Design review of a minibinder for a Chitinophaga DUF5071 protein

The target was a DUF5071 domain-containing protein from Chitinophaga, and the sequence used may represent one domain of it.

Target sequence: MKYPPFVPAHKSDEEAIKLLRKTEWSKARPYAMALLEWLQDINSPHFNPIYNYLMPYIHELGAEFCEVFRSDDNIWKTNCIYLLEKARAPLSDTNLLALLMRIATDPTPGEICDDTAQAARELAEEWNLL

The site comprised the target's loop residues Ile42 and Asn43, together with Phe47, Asn48, Tyr51, Ile75, Thr78, Asn79, Tyr82, Glu85, Glu122 and Glu126 on helices. The starting design, a 68-residue minibinder, met this surface with its first helix.

Starting sequence: SSLRFDRHQARNKKNLLRSLVLRSPALRDEGLRRVDEFERAIDEATDEEAFDRIRQEMKDLLAEIEAA

All structures and outcomes here came from predictions, with no affinity measured. Each trial altered the best design so far, called the parent, and was compared with it. Substitutions were always in the binder, and the residues they contacted belonged to the target.

1. The first trial changed asparagine 12 to alanine and arginine 55 to glutamine. Asn12, on helix 1, had rested against Ile42 and hydrogen-bonded through its backbone to Asn43, while Arg55, on helix 3, had no persistent contact. The variant ranked higher and became the parent. Ala12 kept the backbone bond but no longer packed against Ile42, and Gln55 stayed clear of the target. Alanine's preference for helices may have helped, though neither substitution was tested alone.

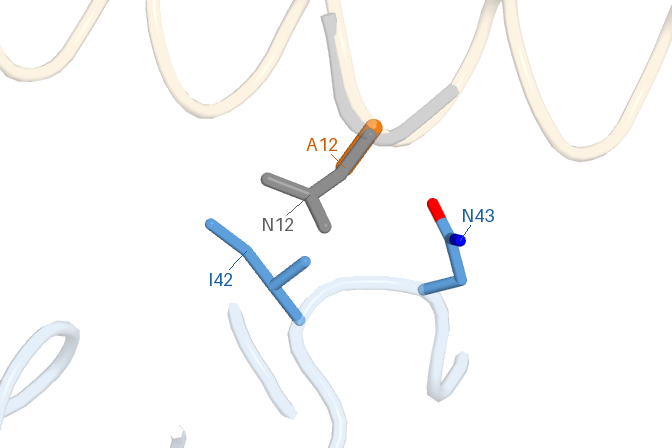
Asparagine 12 to alanine near Ile42 and Asn43, with the old side chain gray, the new one orange and target residues blue. Here and below, any dashes link polar atoms that lie close in one sampled model; a bond that most other predictions lack is treated as absent in the text.

2. Phenylalanine 5 was changed to leucine. Its ring, on helix 1, had sat among Ile42, Phe47, Tyr51 and Tyr82. The result was a large predicted loss, and the parent stood. No reliable binding pose emerged. Leucine is hydrophobic too, but it probably lacked the size and flat face to fill this largely aromatic pocket.

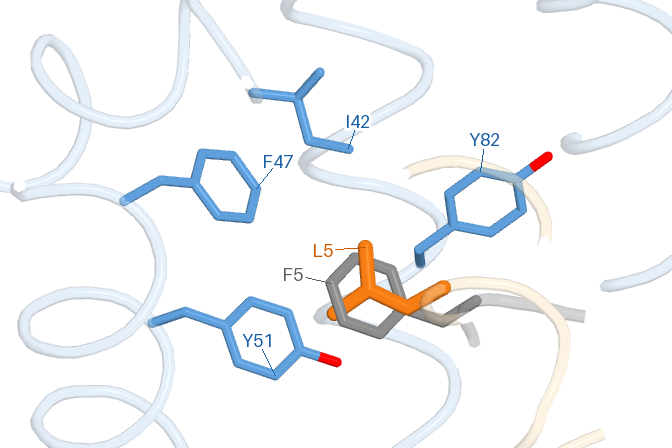
Phenylalanine 5 to leucine, with Ile42, Phe47, Tyr51 and Tyr82.

3. This trial combined arginine 4 to histidine with lysine 13 to phenylalanine, both on helix 1. Arg4 had formed salt bridges with Glu85, Glu122 and Glu126 and lain against Tyr82 and Glu122, whereas Lys13 only grazed Asn43. The calculation strongly disfavored the pair, which was dropped. The binder could not be placed with confidence. Histidine, shorter and mostly neutral, was likely a poor partner for the glutamates, although Phe13 may have contributed.

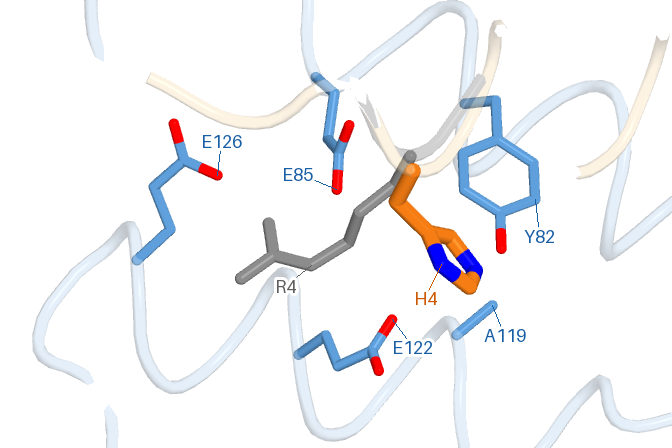
Arginine 4 to histidine, with Tyr82, Glu85, Glu122 and Glu126.

4. Histidine 8 was changed to tyrosine, and aspartate 29 to glutamate. His8, on helix 1, had hydrogen-bonded to Asn79 and leaned on Tyr82, while Asp29, on helix 2, had no lasting contact. This variant was expected to be a much stronger binder, and both substitutions were carried forward. Tyr8 retained the Asn79 and Tyr82 contacts and also packed against Ile42 and Thr78. A larger ring that could still hydrogen-bond plausibly filled the space better. Glu29 made no steady contact, so Tyr8 was the likelier cause, though it was not isolated.

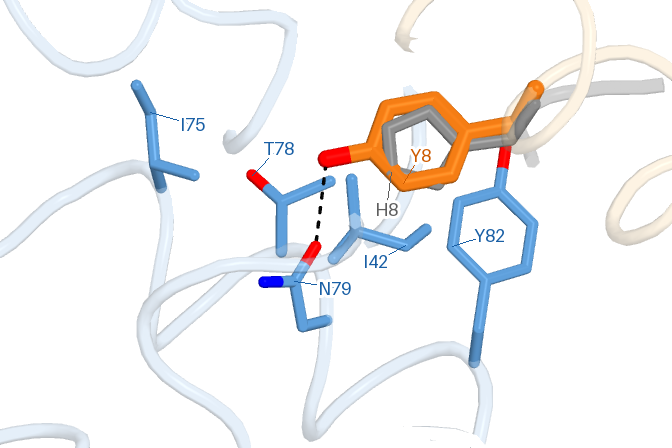
Histidine 8 to tyrosine, with Ile42, Thr78, Asn79 and Tyr82.

5. Alanine 12 to arginine was paired with leucine 16 to isoleucine. Both old residues met Asn43, Ala12 by its backbone bond and Leu16, a turn further along the helix, by packing. The variant ranked far lower and was set aside. Its pose was uncertain. A positive charge beside the target's loop might have been unwelcome, or isoleucine's branch near the backbone might have suited the helix poorly; the trial could not separate these.

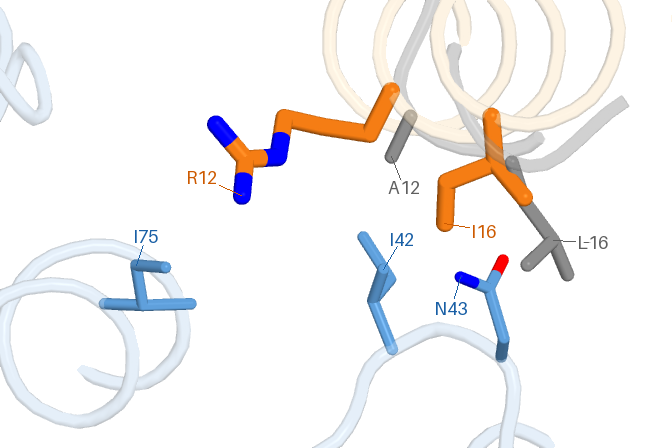
Alanine 12 to arginine and leucine 16 to isoleucine, with Ile42, Asn43 and Ile75.

6. Phenylalanine 5 became isoleucine, and glutamine 9 became phenylalanine. Phe5 had occupied the aromatic pocket, and Gln9, a helical turn away, had touched Ile42 and hydrogen-bonded to Asn48. The combination was computed to be highly unfavorable and was not kept. The binder shifted, bringing Phe9 against Phe47, Tyr51, Tyr82 and Lys86 and leaving Ile5 on Tyr82 and Glu85. The binder's Ala12 picked up Ile42 and Phe47, and its Asn15 bonded to the Ile42 backbone, but Arg4 lost its Glu85 and Glu126 salt bridges and its packing on Glu122. The pocket apparently drew in the relocated ring at the expense of the charge pairing.

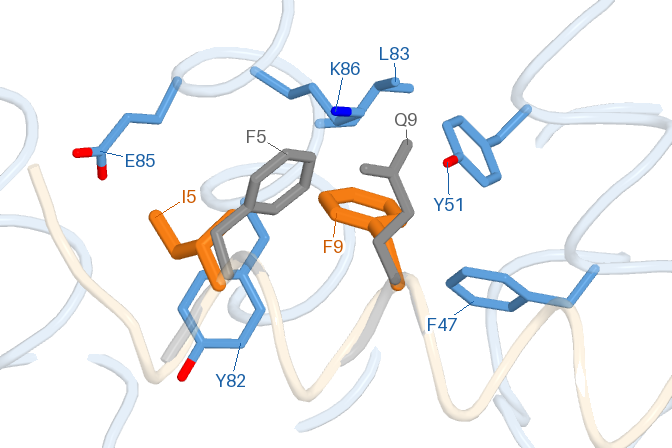
Phenylalanine 5 to isoleucine and glutamine 9 to phenylalanine, with Phe47, Tyr51, Tyr82, Glu85 and Lys86.

7. Phenylalanine 5, the ring among Ile42, Phe47, Tyr51 and Tyr82, was changed to proline. A large predicted loss followed, leaving the parent in place. Pro5 touched Tyr82, Glu85 and Lys86. The binder's Ser2 and Arg4 gained packing on Glu85, and its Asp6 paired with Lys86, but the hydrogen bonds from Gln9 to Asn48 and from Ala12 to Asn43 disappeared. The new contacts seemingly could not make up for a vacated pocket, and proline may also have distorted the helix.

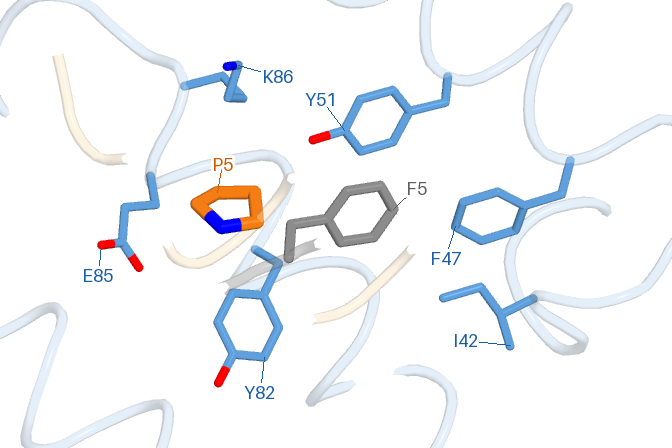
Phenylalanine 5 to proline, with Ile42, Phe47, Tyr51, Tyr82, Glu85 and Lys86.

8. Phenylalanine 5 to aspartate replaced the same pocket-filling ring with a short acid. The variant was expected to be a much weaker binder and was discarded. The prediction settled on no dependable pose. Aspartate presumably left the pocket unfilled while bringing a charge, costly to bury, to a hydrophobic surface near Glu85.

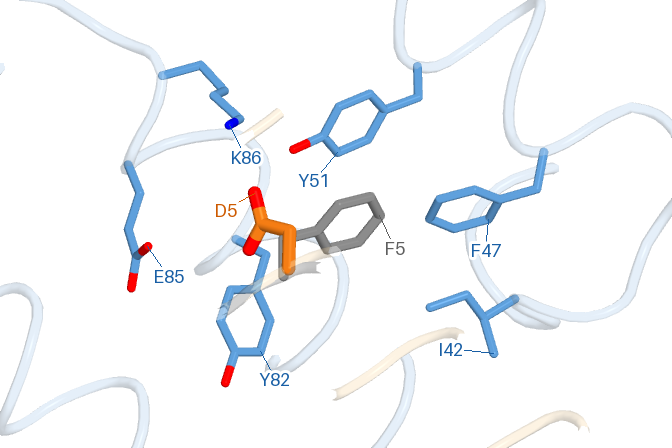
Phenylalanine 5 to aspartate, with Ile42, Phe47, Tyr51, Tyr82 and Glu85.

9. Serine 1 was changed to arginine, and alanine 12 to methionine. Ser1, at the binder's tip, had no regular partner, and Ala12 had its backbone bond to Asn43. The ranking was essentially unchanged, so the parent was retained. Met12 preserved that bond and added packing against Ile42, while Arg1 found no stable contact. Position 12 evidently had room for a longer, flexible side chain, but the extra contact brought no net predicted benefit in this pairing.

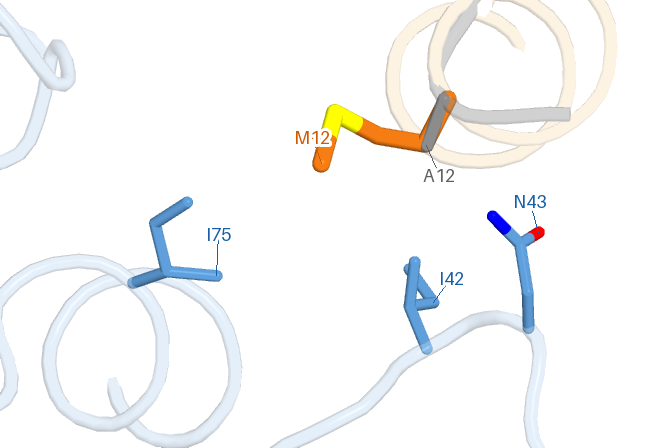
Alanine 12 to methionine, with Ile42, Asn43 and Ile75.

10. Arginine 4 to glutamine was tried with alanine 12 to proline. Arg4 had engaged the glutamate cluster, and Ala12 had bonded to Asn43. The pair was heavily disfavored by the calculation and went no further. No trustworthy pose was obtained. Either substitution could have been responsible, since glutamine cannot form salt bridges and proline interrupts a helix's backbone hydrogen bonding.

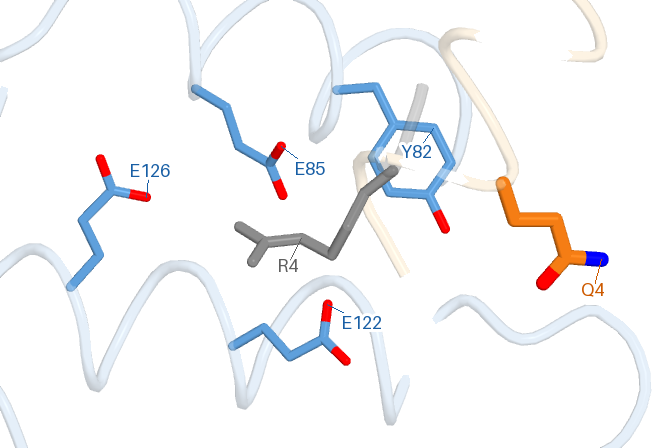
Arginine 4 to glutamine, with Tyr82, Glu85, Glu122 and Glu126.

11. Serine 2 was changed to asparagine. The serine, in the loop just before helix 1, had no consistent contact with the target. The substitution was computed to be favorable, and this variant became the parent. Asn2 made no consistent contact either, so the interface did not explain the gain. An effect on how the helix began was possible but unproven.

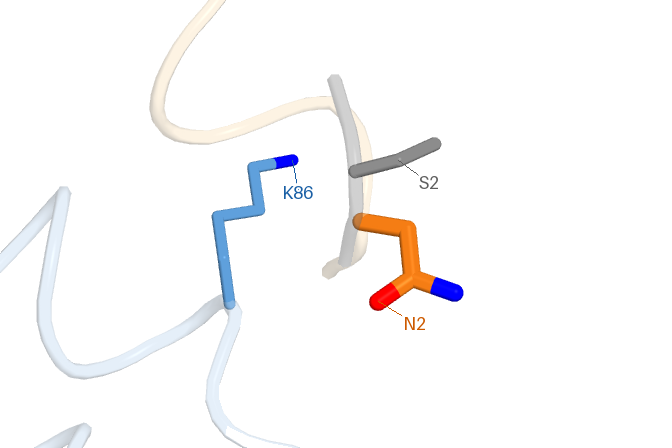
Serine 2 to asparagine, with the target's Lys86.

12. Arginine 4 was changed to lysine. The arginine had paired with Glu85, Glu122 and Glu126 and also packed against Glu122. This variant ranked lower and was not adopted. Lys4 kept the salt bridges to Glu85 and Glu122 but lost Glu126 and the packing. Positive charge seemed to do only part of the job, as arginine's broad guanidinium group can span more carboxylates than lysine's single amino group.

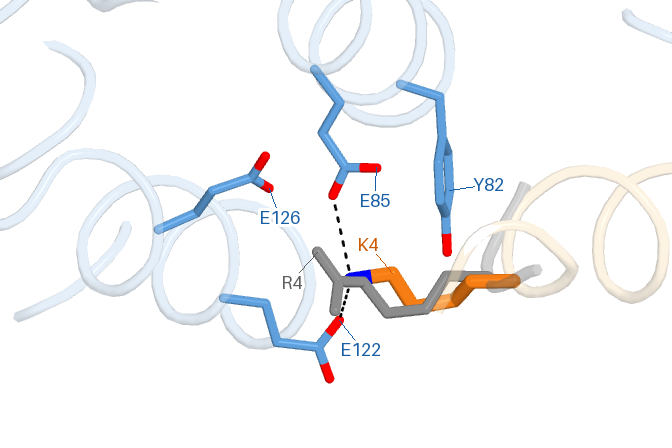
Arginine 4 to lysine, with Tyr82, Glu85, Glu122 and Glu126.

13. This trial took arginine 4 to tyrosine and alanine 12 to glutamine, at the positions that met the glutamates and Asn43 respectively. The calculation placed the variant far below the parent, which remained. Its position on the target was unresolved. Because position 12 had accommodated methionine, an uncharged ring facing the acidic cluster was the likelier problem, though Gln12 could not be cleared.

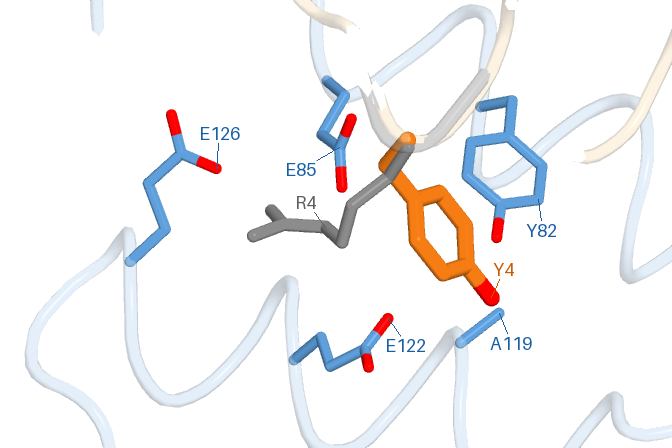
Arginine 4 to tyrosine, with Tyr82, Glu85, Glu122 and Glu126.

14. Phenylalanine 5 to tyrosine accompanied glutamine 9 to aspartate. Phe5 had filled the pocket, and Gln9 had contacted Ile42 and Asn48. Together they produced a large predicted loss, and neither was kept. The model offered no convincing pose. Tyrosine's hydroxyl may have crowded the pocket, or the shorter, charged aspartate may have failed to reach Asn48. Whether Tyr5 alone would be tolerated remained open.

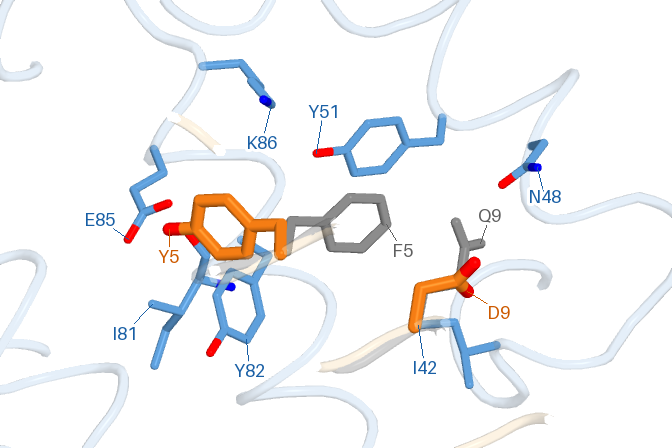
Phenylalanine 5 to tyrosine and glutamine 9 to aspartate, with Ile42, Asn48, Tyr51 and Tyr82.

15. Tyrosine 8 was returned to histidine, and glutamine 9 was changed to arginine. Tyr8 had contacted Ile42, Thr78, Asn79 and Tyr82, and Gln9 had met Ile42 and Asn48. The variant was strongly disfavored by the calculation, so the parent continued. No arrangement was predicted with confidence. The reversal probably surrendered tyrosine's extra packing, but earlier designs had docked with His8, suggesting that the long, charged Arg9 added to the damage.

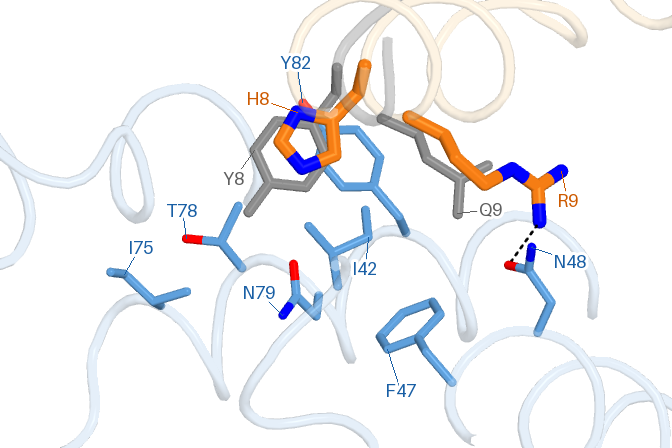
Tyrosine 8 to histidine and glutamine 9 to arginine, with Ile42, Asn48, Thr78, Asn79 and Tyr82.

16. Arginine 4 to lysine was combined with leucine 16 to phenylalanine. Arg4 had spanned the glutamates, and Leu16 had rested on Asn43. The pair ranked far lower and was rejected. Lys4 again paired only with Glu85 and Glu122, and Phe16 still touched Asn43. Since lysine alone had cost less in trial 12, Phe16 appeared to add a penalty, although its contacts did not show why.

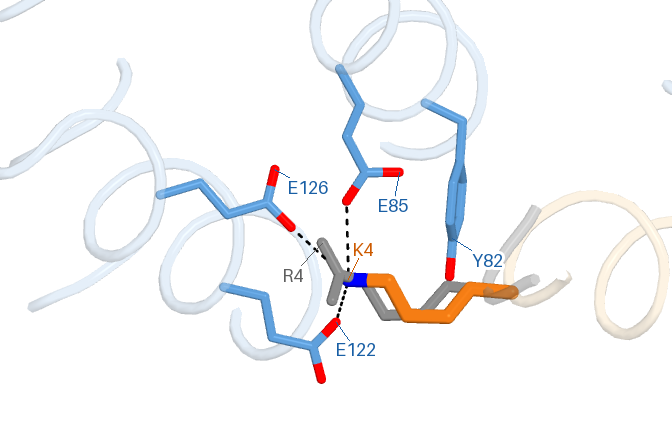
Arginine 4 to lysine, with Tyr82, Glu85, Glu122 and Glu126.

17. Glutamine 9 was changed to leucine. The glutamine had packed against Ile42 while hydrogen-bonding to Asn48. A much weaker binder was expected from this substitution, and the parent was kept. The variant had no well-defined pose. Leucine offered hydrophobic surface but no side-chain hydrogen bond, which suggested that the link to Asn48 helped to seat the helix.

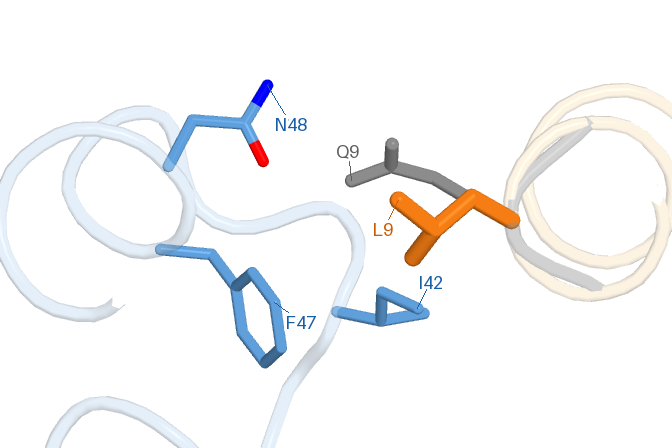
Glutamine 9 to leucine, with Ile42, Phe47 and Asn48.

The best design overall came from trial 11. It carried Asn2, Tyr8, Ala12, Glu29 and Gln55, ranked far higher than the start, and had a confidently predicted interface.

Final sequence: SNLRFDRYQARAKKNLLRSLVLRSPALREEGLRRVDEFERAIDEATDEEAFDRIQQEMKDLLAEIEAA

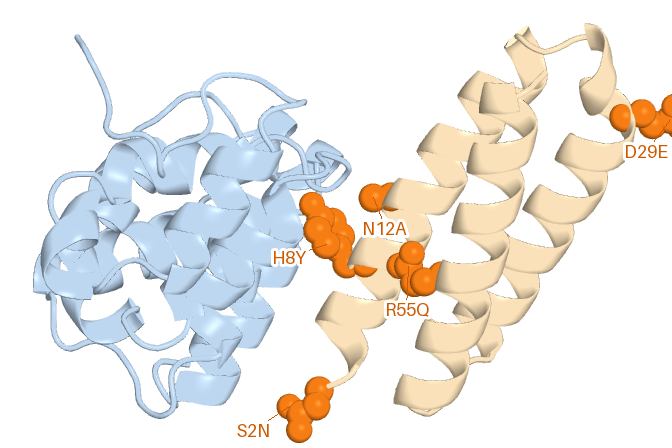
The whole final complex, with the target pale blue, the binder pale orange and side chains that differ from the start as orange spheres.

For this target, the predictions favored one helical face built on binder positions 4, 5, 8 and 9. They preferred arginine at 4 to span Glu85, Glu122 and Glu126, and phenylalanine at 5 to fill the pocket of Ile42, Phe47, Tyr51 and Tyr82. Tyrosine at 8 packed on Ile42, Thr78 and Tyr82 while bonding to Asn79, and glutamine at 9 bonded to Asn48. Beside Asn43, position 12 made a backbone contact and accepted alanine or methionine, while leucine remained the preferred residue at 16.

The calculations argued against leucine, proline or aspartate at 5, lysine at 4 and leucine at 9. Uncharged residues at 4, charged residues at 9, arginine, proline or glutamine at 12, and isoleucine or phenylalanine at 16 also appeared only in lower-ranked designs, though always alongside another substitution. Added contacts were not favored when they came at the cost of the pocket or the salt bridges.